Designing a Minibinder Around a Loop Tryptophan

Let's begin with a tryptophan. It is the only one in our target, a reverse transcriptase-like protein from a Chloroflexota bacterium, and it sits in a loop with arginines close by in the sequence. A broad aromatic surface beside so much positive charge sets the problem: what should a small binder place against each? The binder here was a minibinder of 85 residues. Structures and outcomes alike were computed: each verdict came from scoring the interface in a predicted model, and nothing was measured at the bench.

Target sequence: MIEITLVFEGGSRGNPGAGFGRYAIIKGNQRTVTHLEFGGTMTTPEAEYDTLITALETLVHQERASETALTIQGSSQLVVNQLKGIWRTREVRLRHRFDRVSDLLGQFRSVRLSRIPRERVTRLLKH
Starting binder sequence: MVEPEDLSLDELRVAYNVLSDVRAALRAGDDEDAQDILNDVRYQLAASDEPDLPLIVVAQAKDDDAIERTYRAVKAELERVEAAQ

Predicted structure:
């Protein structure tokens, strides 16, 4: 059983504006932080989703997903609640991203998703 | 205006969850986190063709004092409804 914690955060400069993100992959006592620049014009929710998609695609490529118990943490109420099914995902641009994330999550042995305070996300993504 | 008494049990839980996080951020002095949560609520409401009553209750709170009052009202109503089960 592989146990991985993924922490993610996205944003845009202007909302909408140039999109960026950061994510951490935590496995055992190792932590790797990746910084992303998406460019273009996007909203903050879109950047949050794109950060998560990039991280999940990396994990599926590099790990045996069907043998991985994945814990996902972020501070976005919108992304976390939409993925939990608590908030509906109606906007087309977010719906396409939601569908991609759902497909990727389905490849893991198990997934636990939770919101954590922004302050804790910042500490976990510090680099 | 939507009141906590207008919400179902599940809707009260949604509103309570969001308000709890906003309140915790404000009490920690993390105004940016509180604002990010409220912006997410507004984004979600703007994307909706139909009323999202729990998020409307959150969005009606216009300042920090209103957030606290709304949190307490939602918490009290949730407890009342759960006790009546």
């Amino acid at each position: 059983m592989i146990e991985i914690t993924l922490v993610f955060e996205g944003g845009s400069r202007g909302n909408p504006g140039a999109g960026f993100g950061r994510y951490a992959i935590i496995k055992g006592n190792q932590r790797t932080v990746t910084h992303l620049e998406f460019g273009g014009t996007m909203t903050t929710p879109e950047a949050e989703y794109d950060t998560l998609i990039t991280a999940l695609e990396t994990l599926v490529h590099q790990e045996r997903a069907s043998e991985t118990a994945l814990t996902i943490q972020g501070s976005s109420q919108l992304v976390v609640n939409q993925l939990k099914g608590i908030w509906r995902t109606r906007e087309v641009r977010l719906r396409h991203r939601f569908d991609r994330v759902s497909d990727l999550l389905g490849q893991f042995r198990s997934v636990r998703l939770s919101r954590i305070p922004r302050e804790r996300v910042t500490r976990l993504l510090k680099h | 205006m939507v009141e906590p008494e207008d919400l179902s049990l599940d809707e009260l839980r949604v509103a309570y969850n969001v308000l709890s996080d906003v309140r915790a951020a404000l009490r920690a002095g993390d105004d940016e986190d509180a604002q990010d949560i409220l912006n997410d609520v507004r984004y979600q409401l703007a994307a909706s063709d139909e009323p999202d009553l729990p998020l409307i209750v959150v969005a009606q709170a216009k300042d920090d004092d209103a957030i606290e009052r709304t949190y307490r009202a939602v918490k009290a109503e949730l407890e009342r409804v759960e006790a009546a089960q």

The tryptophan is the target's Trp87. In the starting model, the binder's Val18, Val41, Gln44 and Leu55 all rested on it, while Val14 covered the target's Ile86. The binder's second helix did much of the remaining work. Its Asp33 paired with the target's Arg115, its Asp40 hydrogen-bonded to the backbone of Gln77 and Leu78, and its Tyr43 lay among Thr43, Pro45, Leu78, Glu91 and Leu94. This design was the first current lead.

Trial 1. Three substitutions came together: asparagine 17 to aspartate in the first helix, glutamate 32 to arginine in the second, and glutamate 50 to arginine in the loop after it. Asn17 had only light contact with the target's Gln77 and Asn81. Glu32 made a salt bridge with Arg118, and Glu50 made one with Arg90. The triple variant was predicted to bind better, so all three substitutions were carried forward. The new contacts don't explain why. Asp17 had no steady partner, Arg32 still lay against Arg118 but without the salt bridge, and Arg50 rested on Arg88 with two like charges, Arg88 and Arg90, nearby.

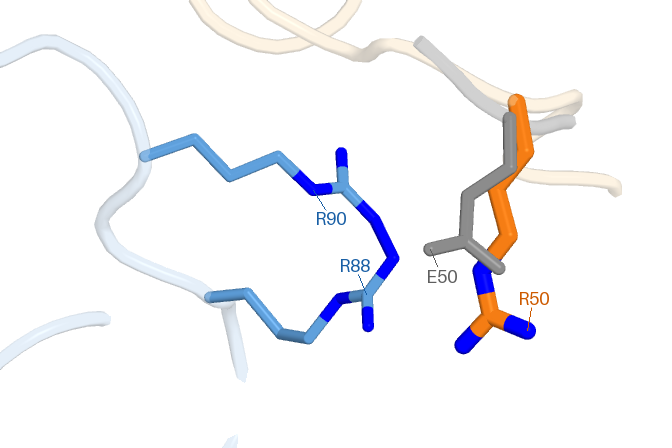
Glutamate 50 to arginine, with the old side chain in gray, the new one in orange, and the target's Arg88 and Arg90 in blue. In every panel, a dashed line is a polar contact in that particular model; a bond that most other predictions lack is treated as absent in the text.

Trial 2. The next set was aspartate 21 to glycine, arginine 50 to leucine, and leucine 55 to valine. Asp21, in the first helix, had hydrogen-bonded to the target's Gln77 and paired with Arg115. Arg50 lay against Arg88, and Leu55, in the third helix, against Trp87. Predicted binding was far weaker, and the current lead stayed in place. The model settled on no reliable pose, so there were no new contacts to read. Glycine has no side chain with which to replace aspartate's charge, which may have contributed, but the three changes can't be separated.

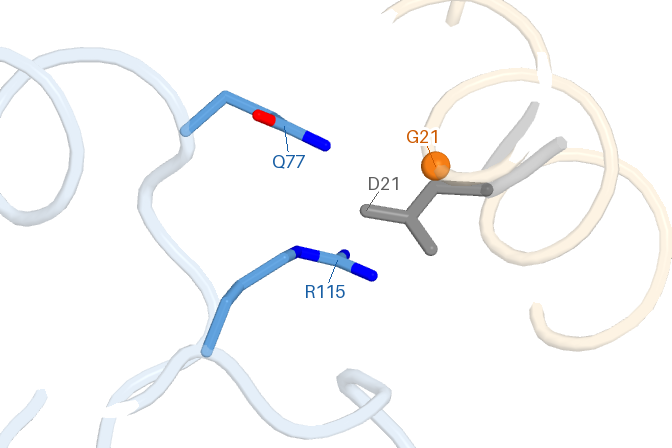
Aspartate 21 to glycine, laid onto the earlier design's pose, with the target's Gln77 and Arg115.

Trial 3. Here the substitutions were aspartate 10 to alanine, arginine 32 to leucine, and tyrosine 43 to glutamate. Asp10 touched nothing on the target, and Arg32 lay against Arg118. Tyr43 covered Pro45, Leu78 and Leu94 and hydrogen-bonded to Glu91. The variant was predicted to bind much worse and was set aside. Glu43 now hydrogen-bonded to the target's Asn15 and kept only Pro45 from the old group, while Leu32 had little hold on Arg118. Elsewhere, the binder's Asp30 lost a salt bridge with Arg118 as Asp36 gained one, Val18 moved onto Trp87, and Asp33 onto Pro117. Losing the aromatic ring at 43 is a plausible cause, but this trial alone can't establish it.

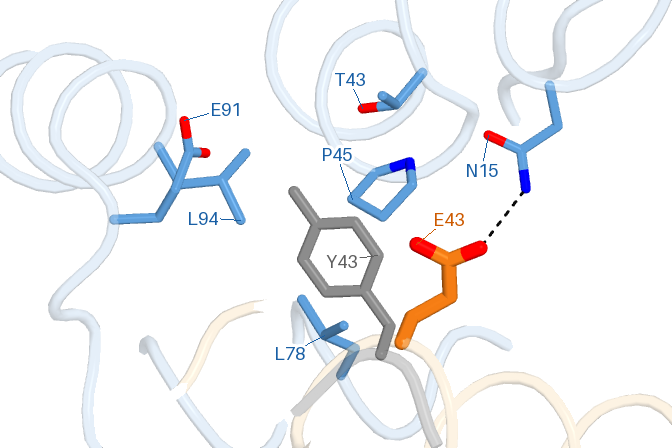
Tyrosine 43 to glutamate, with the target's Asn15, Thr43, Pro45, Leu78, Glu91 and Leu94.

Trial 4. This time tyrosine 43 to glutamate was made alone, on the same current lead, where the tyrosine still held Pro45, Leu78, Leu94 and Glu91. On its own, the substitution was predicted to bind far worse, and the tyrosine was kept. Glu43 made only slight contact with Pro45 and Leu78. The likely reason is that a charged, non-aromatic side chain is a poor match for a largely greasy patch.

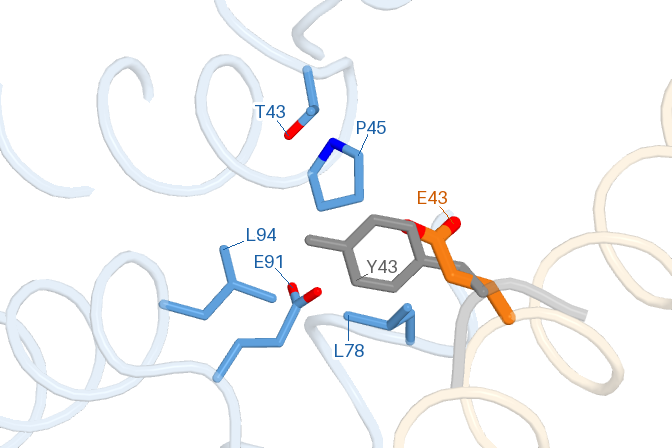
Tyrosine 43 to glutamate as a single substitution, with the target's Thr43, Pro45, Leu78, Glu91 and Leu94.

Trial 5. Valine 18 to isoleucine, valine 41 to phenylalanine, and tyrosine 43 to aspartate were combined. Val18 lightly touched the target's Gln77 and Trp87, Val41 sat firmly on Trp87, and Tyr43 had the contacts we have just seen. Predicted binding was much weaker, and the lead didn't change. With no dependable pose, the new contacts can't be described. Aspartate, like glutamate, lacks the aromatic surface of tyrosine, so position 43 probably contributed; the shares of Ile18 and Phe41 remain unknown.

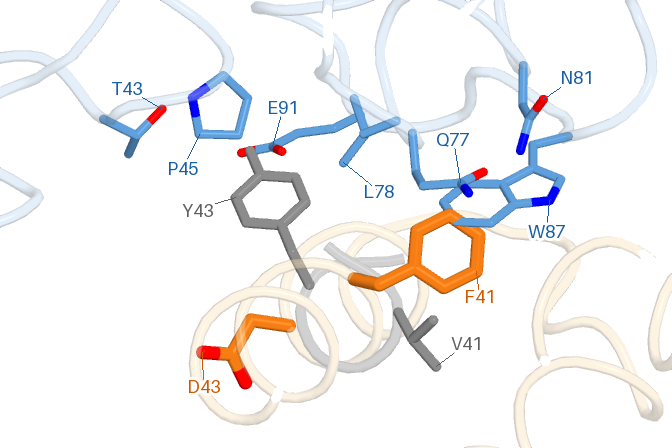
Valine 41 to phenylalanine and tyrosine 43 to aspartate, laid onto the earlier design's pose, with target residues including Pro45, Leu78, Trp87 and Glu91.

Trial 6. Arginine 50 to tyrosine was tested alone. The arginine lay against the target's Arg88, with the like charges of Arg88 and Arg90 close by. The variant was predicted to bind worse, so Arg50 remained. Tyr50 still rested on Arg88, and the binder's Gln44 picked up contact with Leu78. Nothing in those contacts accounts for the loss, since the substitution even removed a like-charge clash.

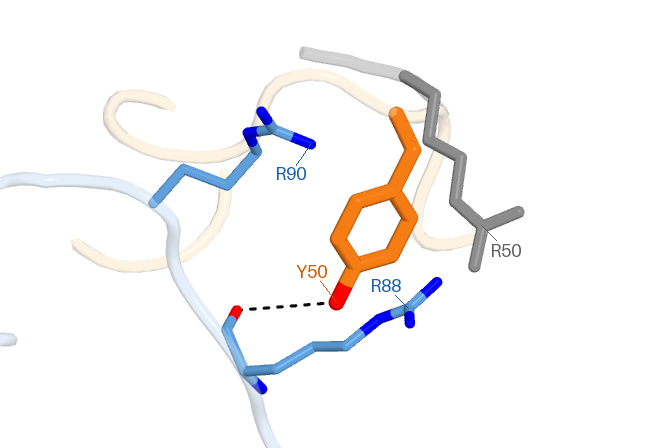
Arginine 50 to tyrosine, with the target's Arg88 and Arg90.

Trial 7. Alanine 47 to aspartate changed the second helix near its end, where the alanine only grazed Arg90. Predicted binding was essentially unchanged, and the substitution was not carried forward. Yet the contacts had multiplied: the backbone of residue 47 hydrogen-bonded to Arg90, while the aspartate side chain hydrogen-bonded to the backbone of Glu91 and lay against that residue. Perhaps placing one negative charge beside another offset the gain.

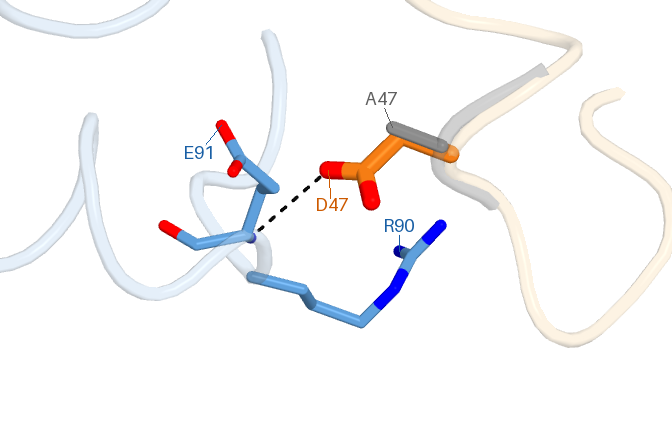
Alanine 47 to aspartate, with the target's Arg90 and Glu91.

Trial 8. Arginine 50 to glutamine returned to the loop, replacing the side chain that lay against Arg88 near two like charges. The prediction barely moved, and the lead stood. Gln50 hydrogen-bonded to both Arg88 and Arg90. A neutral polar side chain seems to be tolerated here, although its new hydrogen bonds brought no visible advantage.

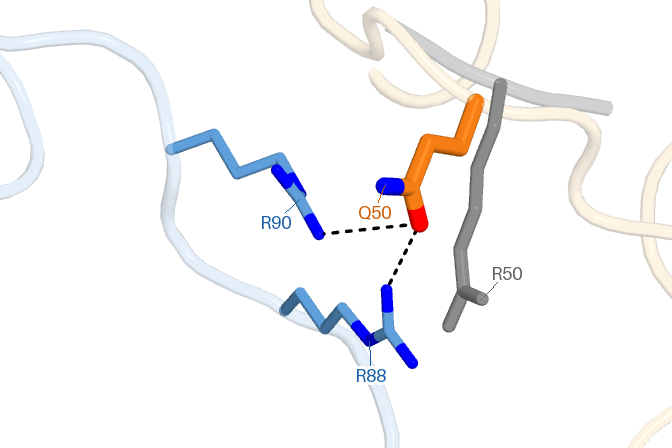
Arginine 50 to glutamine, with the target's Arg88 and Arg90.

Trial 9. Arginine 50 to glutamate put back the starting residue at this one position, again in place of an arginine facing Arg88 and Arg90. Predicted binding was about level with the current lead, which was retained. Glu50 formed a salt bridge with Arg88, as opposite charges should. That this attraction changed so little suggests the position is forgiving about charge, and that Arg50 was probably not essential to the gain in the first trial.

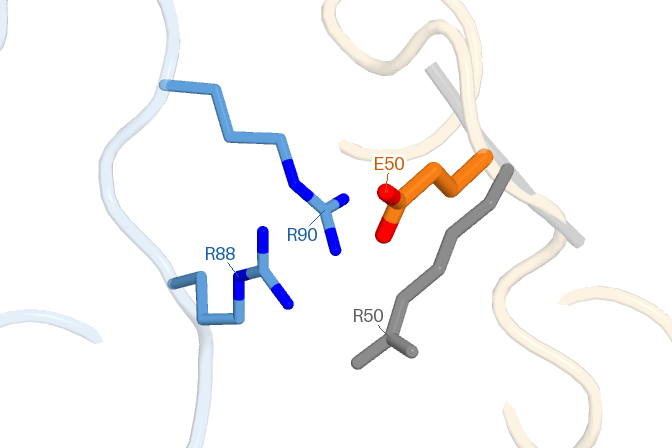
Arginine 50 to glutamate, with the target's Arg88 and Arg90.

Trial 10. Valine 18 to leucine enlarged a first-helix side chain that had only brushed Gln77 and Trp87. The leucine variant was predicted to bind worse, and the valine stayed. Leu18 actually made fuller contact with both target residues. One possible reading is that the extra bulk cost more in fit than it returned in contact.

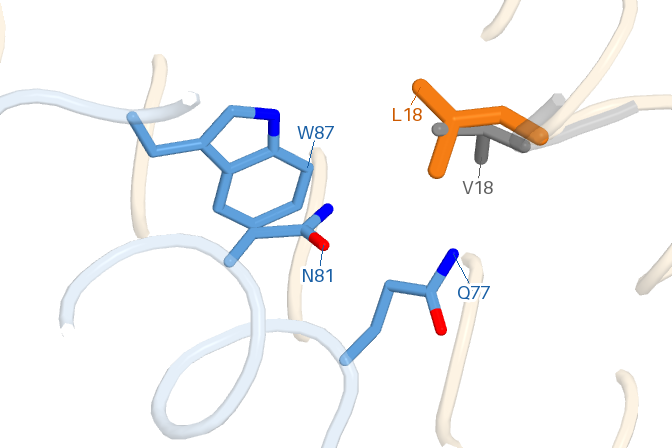
Valine 18 to leucine, with the target's Gln77, Asn81 and Trp87.

Trial 11. Two aspartates were lengthened, aspartate 33 to glutamate and aspartate 36 to glutamate, along with leucine 55 to isoleucine. Asp33 paired with Arg115, hydrogen-bonded to the backbone of Arg118 and lay against that residue. Asp36 just touched Arg118, and Leu55 covered Trp87. Much weaker binding was predicted, and none of the three was kept. On paper the contacts looked healthy: Glu33 kept its salt bridge and backbone hydrogen bond and reached Pro117, Glu36 gained a salt bridge with Arg118, and Ile55 and Val18 both sat on Trp87. The contacts therefore leave the drop unexplained, and no single substitution can be blamed.

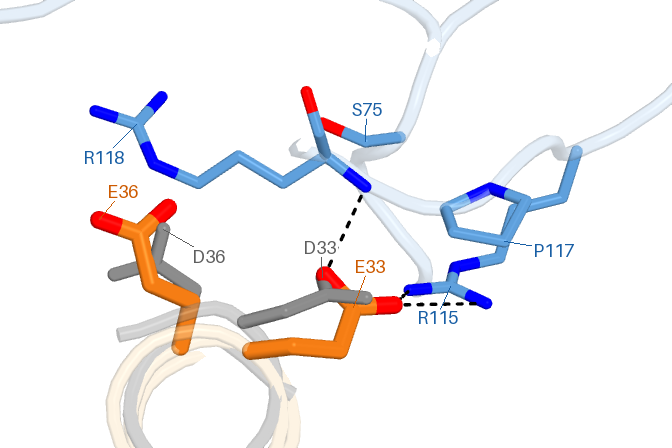
Aspartate 33 to glutamate and aspartate 36 to glutamate, with the target's Ser75, Arg115, Pro117 and Arg118.

Trial 12. Alanine 66 to glutamate altered the fourth helix, at a position with no steady contact to the target. Predicted binding held steady, and the alanine was retained. Glu66 found no partner either, which fits a site lying away from the interface.

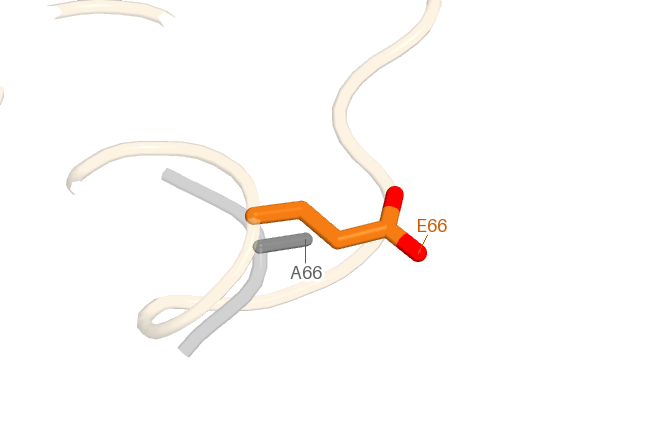
Alanine 66 to glutamate, with no target residue close enough to be drawn.

Trial 13. Aspartate 40 to threonine changed the middle of the second helix. The aspartate hydrogen-bonded to the backbone of Gln77 and Leu78 and lay against both, as well as Trp87. The substitution was predicted to bind far worse, leaving the lead untouched. The model gave no trustworthy pose. Threonine is polar but carries no negative charge, and that loss may be what mattered.

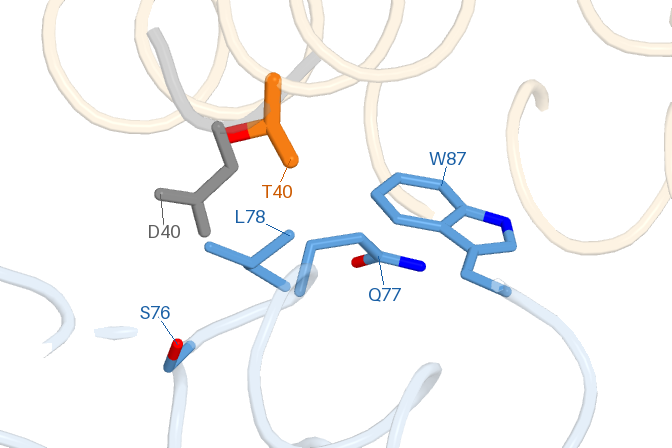
Aspartate 40 to threonine, with the target's Ser76, Gln77, Leu78 and Trp87.

Trial 14. Valine 14 to serine, aspartate 33 to alanine, and aspartate 40 to glutamate were made together. They affected the contact with Ile86, the pairing with Arg115 and Arg118's backbone, and the backbone hydrogen bonds at Gln77 and Leu78. The combination was predicted to bind much worse and went no further. Again no pose could be relied on. Serine is less greasy than valine and alanine can't form a salt bridge, so either could have hurt; the effect of Glu40 can't be isolated.

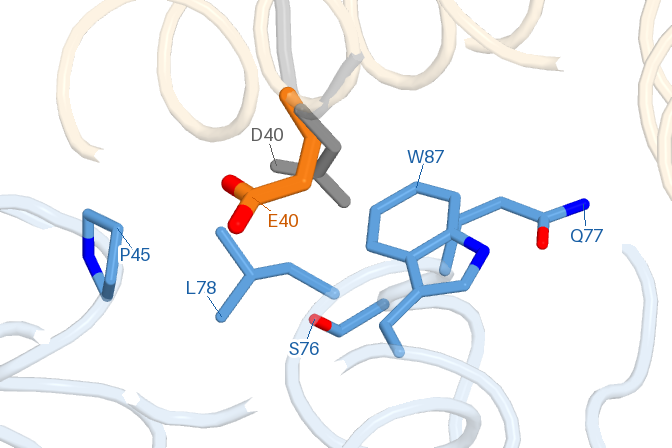
Aspartate 40 to glutamate, laid onto the earlier design's pose, with the target's Pro45, Ser76, Gln77, Leu78 and Trp87.

Trial 15. Aspartate 40 to asparagine was a subtle swap, similar in size but without the charge, at the residue holding the backbone of Gln77 and Leu78. Even so, predicted binding was far weaker, and Asp40 stayed. Asn40 reproduced every listed contact of the aspartate, and Tyr43 added contact with Glu91. With size and contacts so alike, the missing negative charge is the likeliest reason.

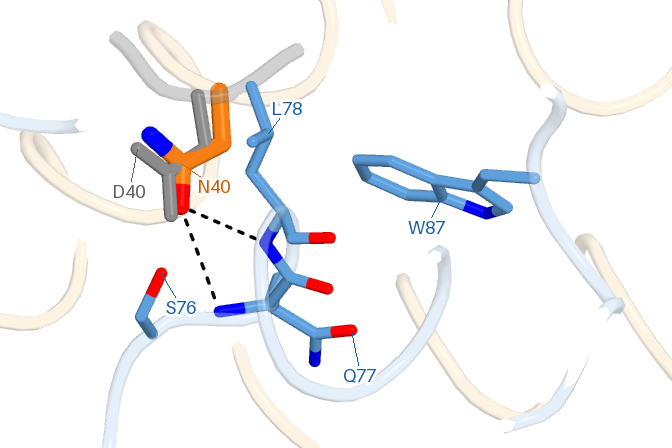
Aspartate 40 to asparagine, with the target's Ser76, Gln77, Leu78 and Trp87.

Trial 16. Serine 48 to glutamine changed the loop after the second helix, where the serine touched nothing steadily. This variant was predicted to bind better and became the current lead, with Gln48 joining the three earlier substitutions. The new side chain made only light contact with Arg88 and Arg90. A longer polar side chain can reach toward those arginines, though so slight a contact is a thin explanation.

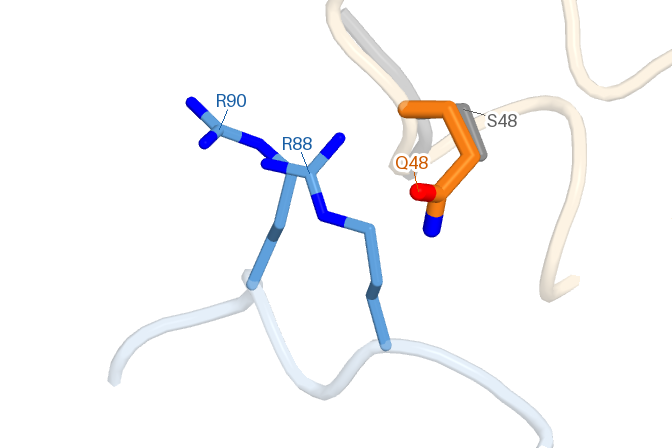
Serine 48 to glutamine, with the target's Arg88 and Arg90.

That design was the overall best, predicted to bind better than the starting one. It carried aspartate 17, arginine 32, glutamine 48 and arginine 50.

Final binder sequence: MVEPEDLSLDELRVAYDVLSDVRAALRAGDDRDAQDILNDVRYQLAAQDRPDLPLIVVAQAKDDDAIERTYRAVKAELERVEAAQ

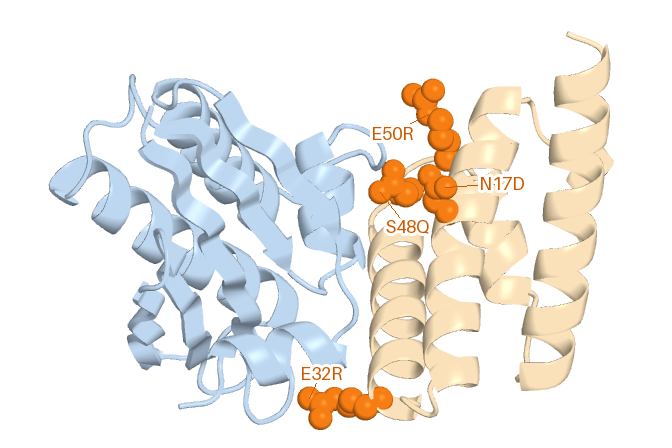
The whole final complex, with the target in pale blue, the binder in pale orange, and the side chains that differ from the start shown as orange spheres.

So what does this target want from a binder? The predictions favor a second helix that keeps two residues above all. Position 43 wants tyrosine, whose ring covers Pro45, Leu78 and Leu94 while it hydrogen-bonds to Glu91; glutamate failed there alone, and aspartate failed in company. Position 40 wants aspartate against the backbone of Gln77 and Leu78; asparagine and threonine each fared far worse alone, while glutamate was tried only in a group.

Around Trp87, the predictions favor modest greasy side chains. Valine at 18 did better than leucine, and valine at 41 and leucine at 55 belong to the best design, though their replacements were never tested singly. Val14 on Ile86, and the aspartates at 21 and 33 facing Gln77, Arg115 and Arg118, also look worth keeping, with the same caution.

Near Arg88 and Arg90, the loop is more forgiving. Position 50 accepted arginine, glutamine or glutamate about equally, but tyrosine is best avoided, and glutamine at 48 gave a predicted gain. The benefit of the first three substitutions still can't be assigned to any one of them. And a fuller list of contacts did not guarantee stronger predicted binding: Leu18 and Asn40 both looked well placed, and both lost ground.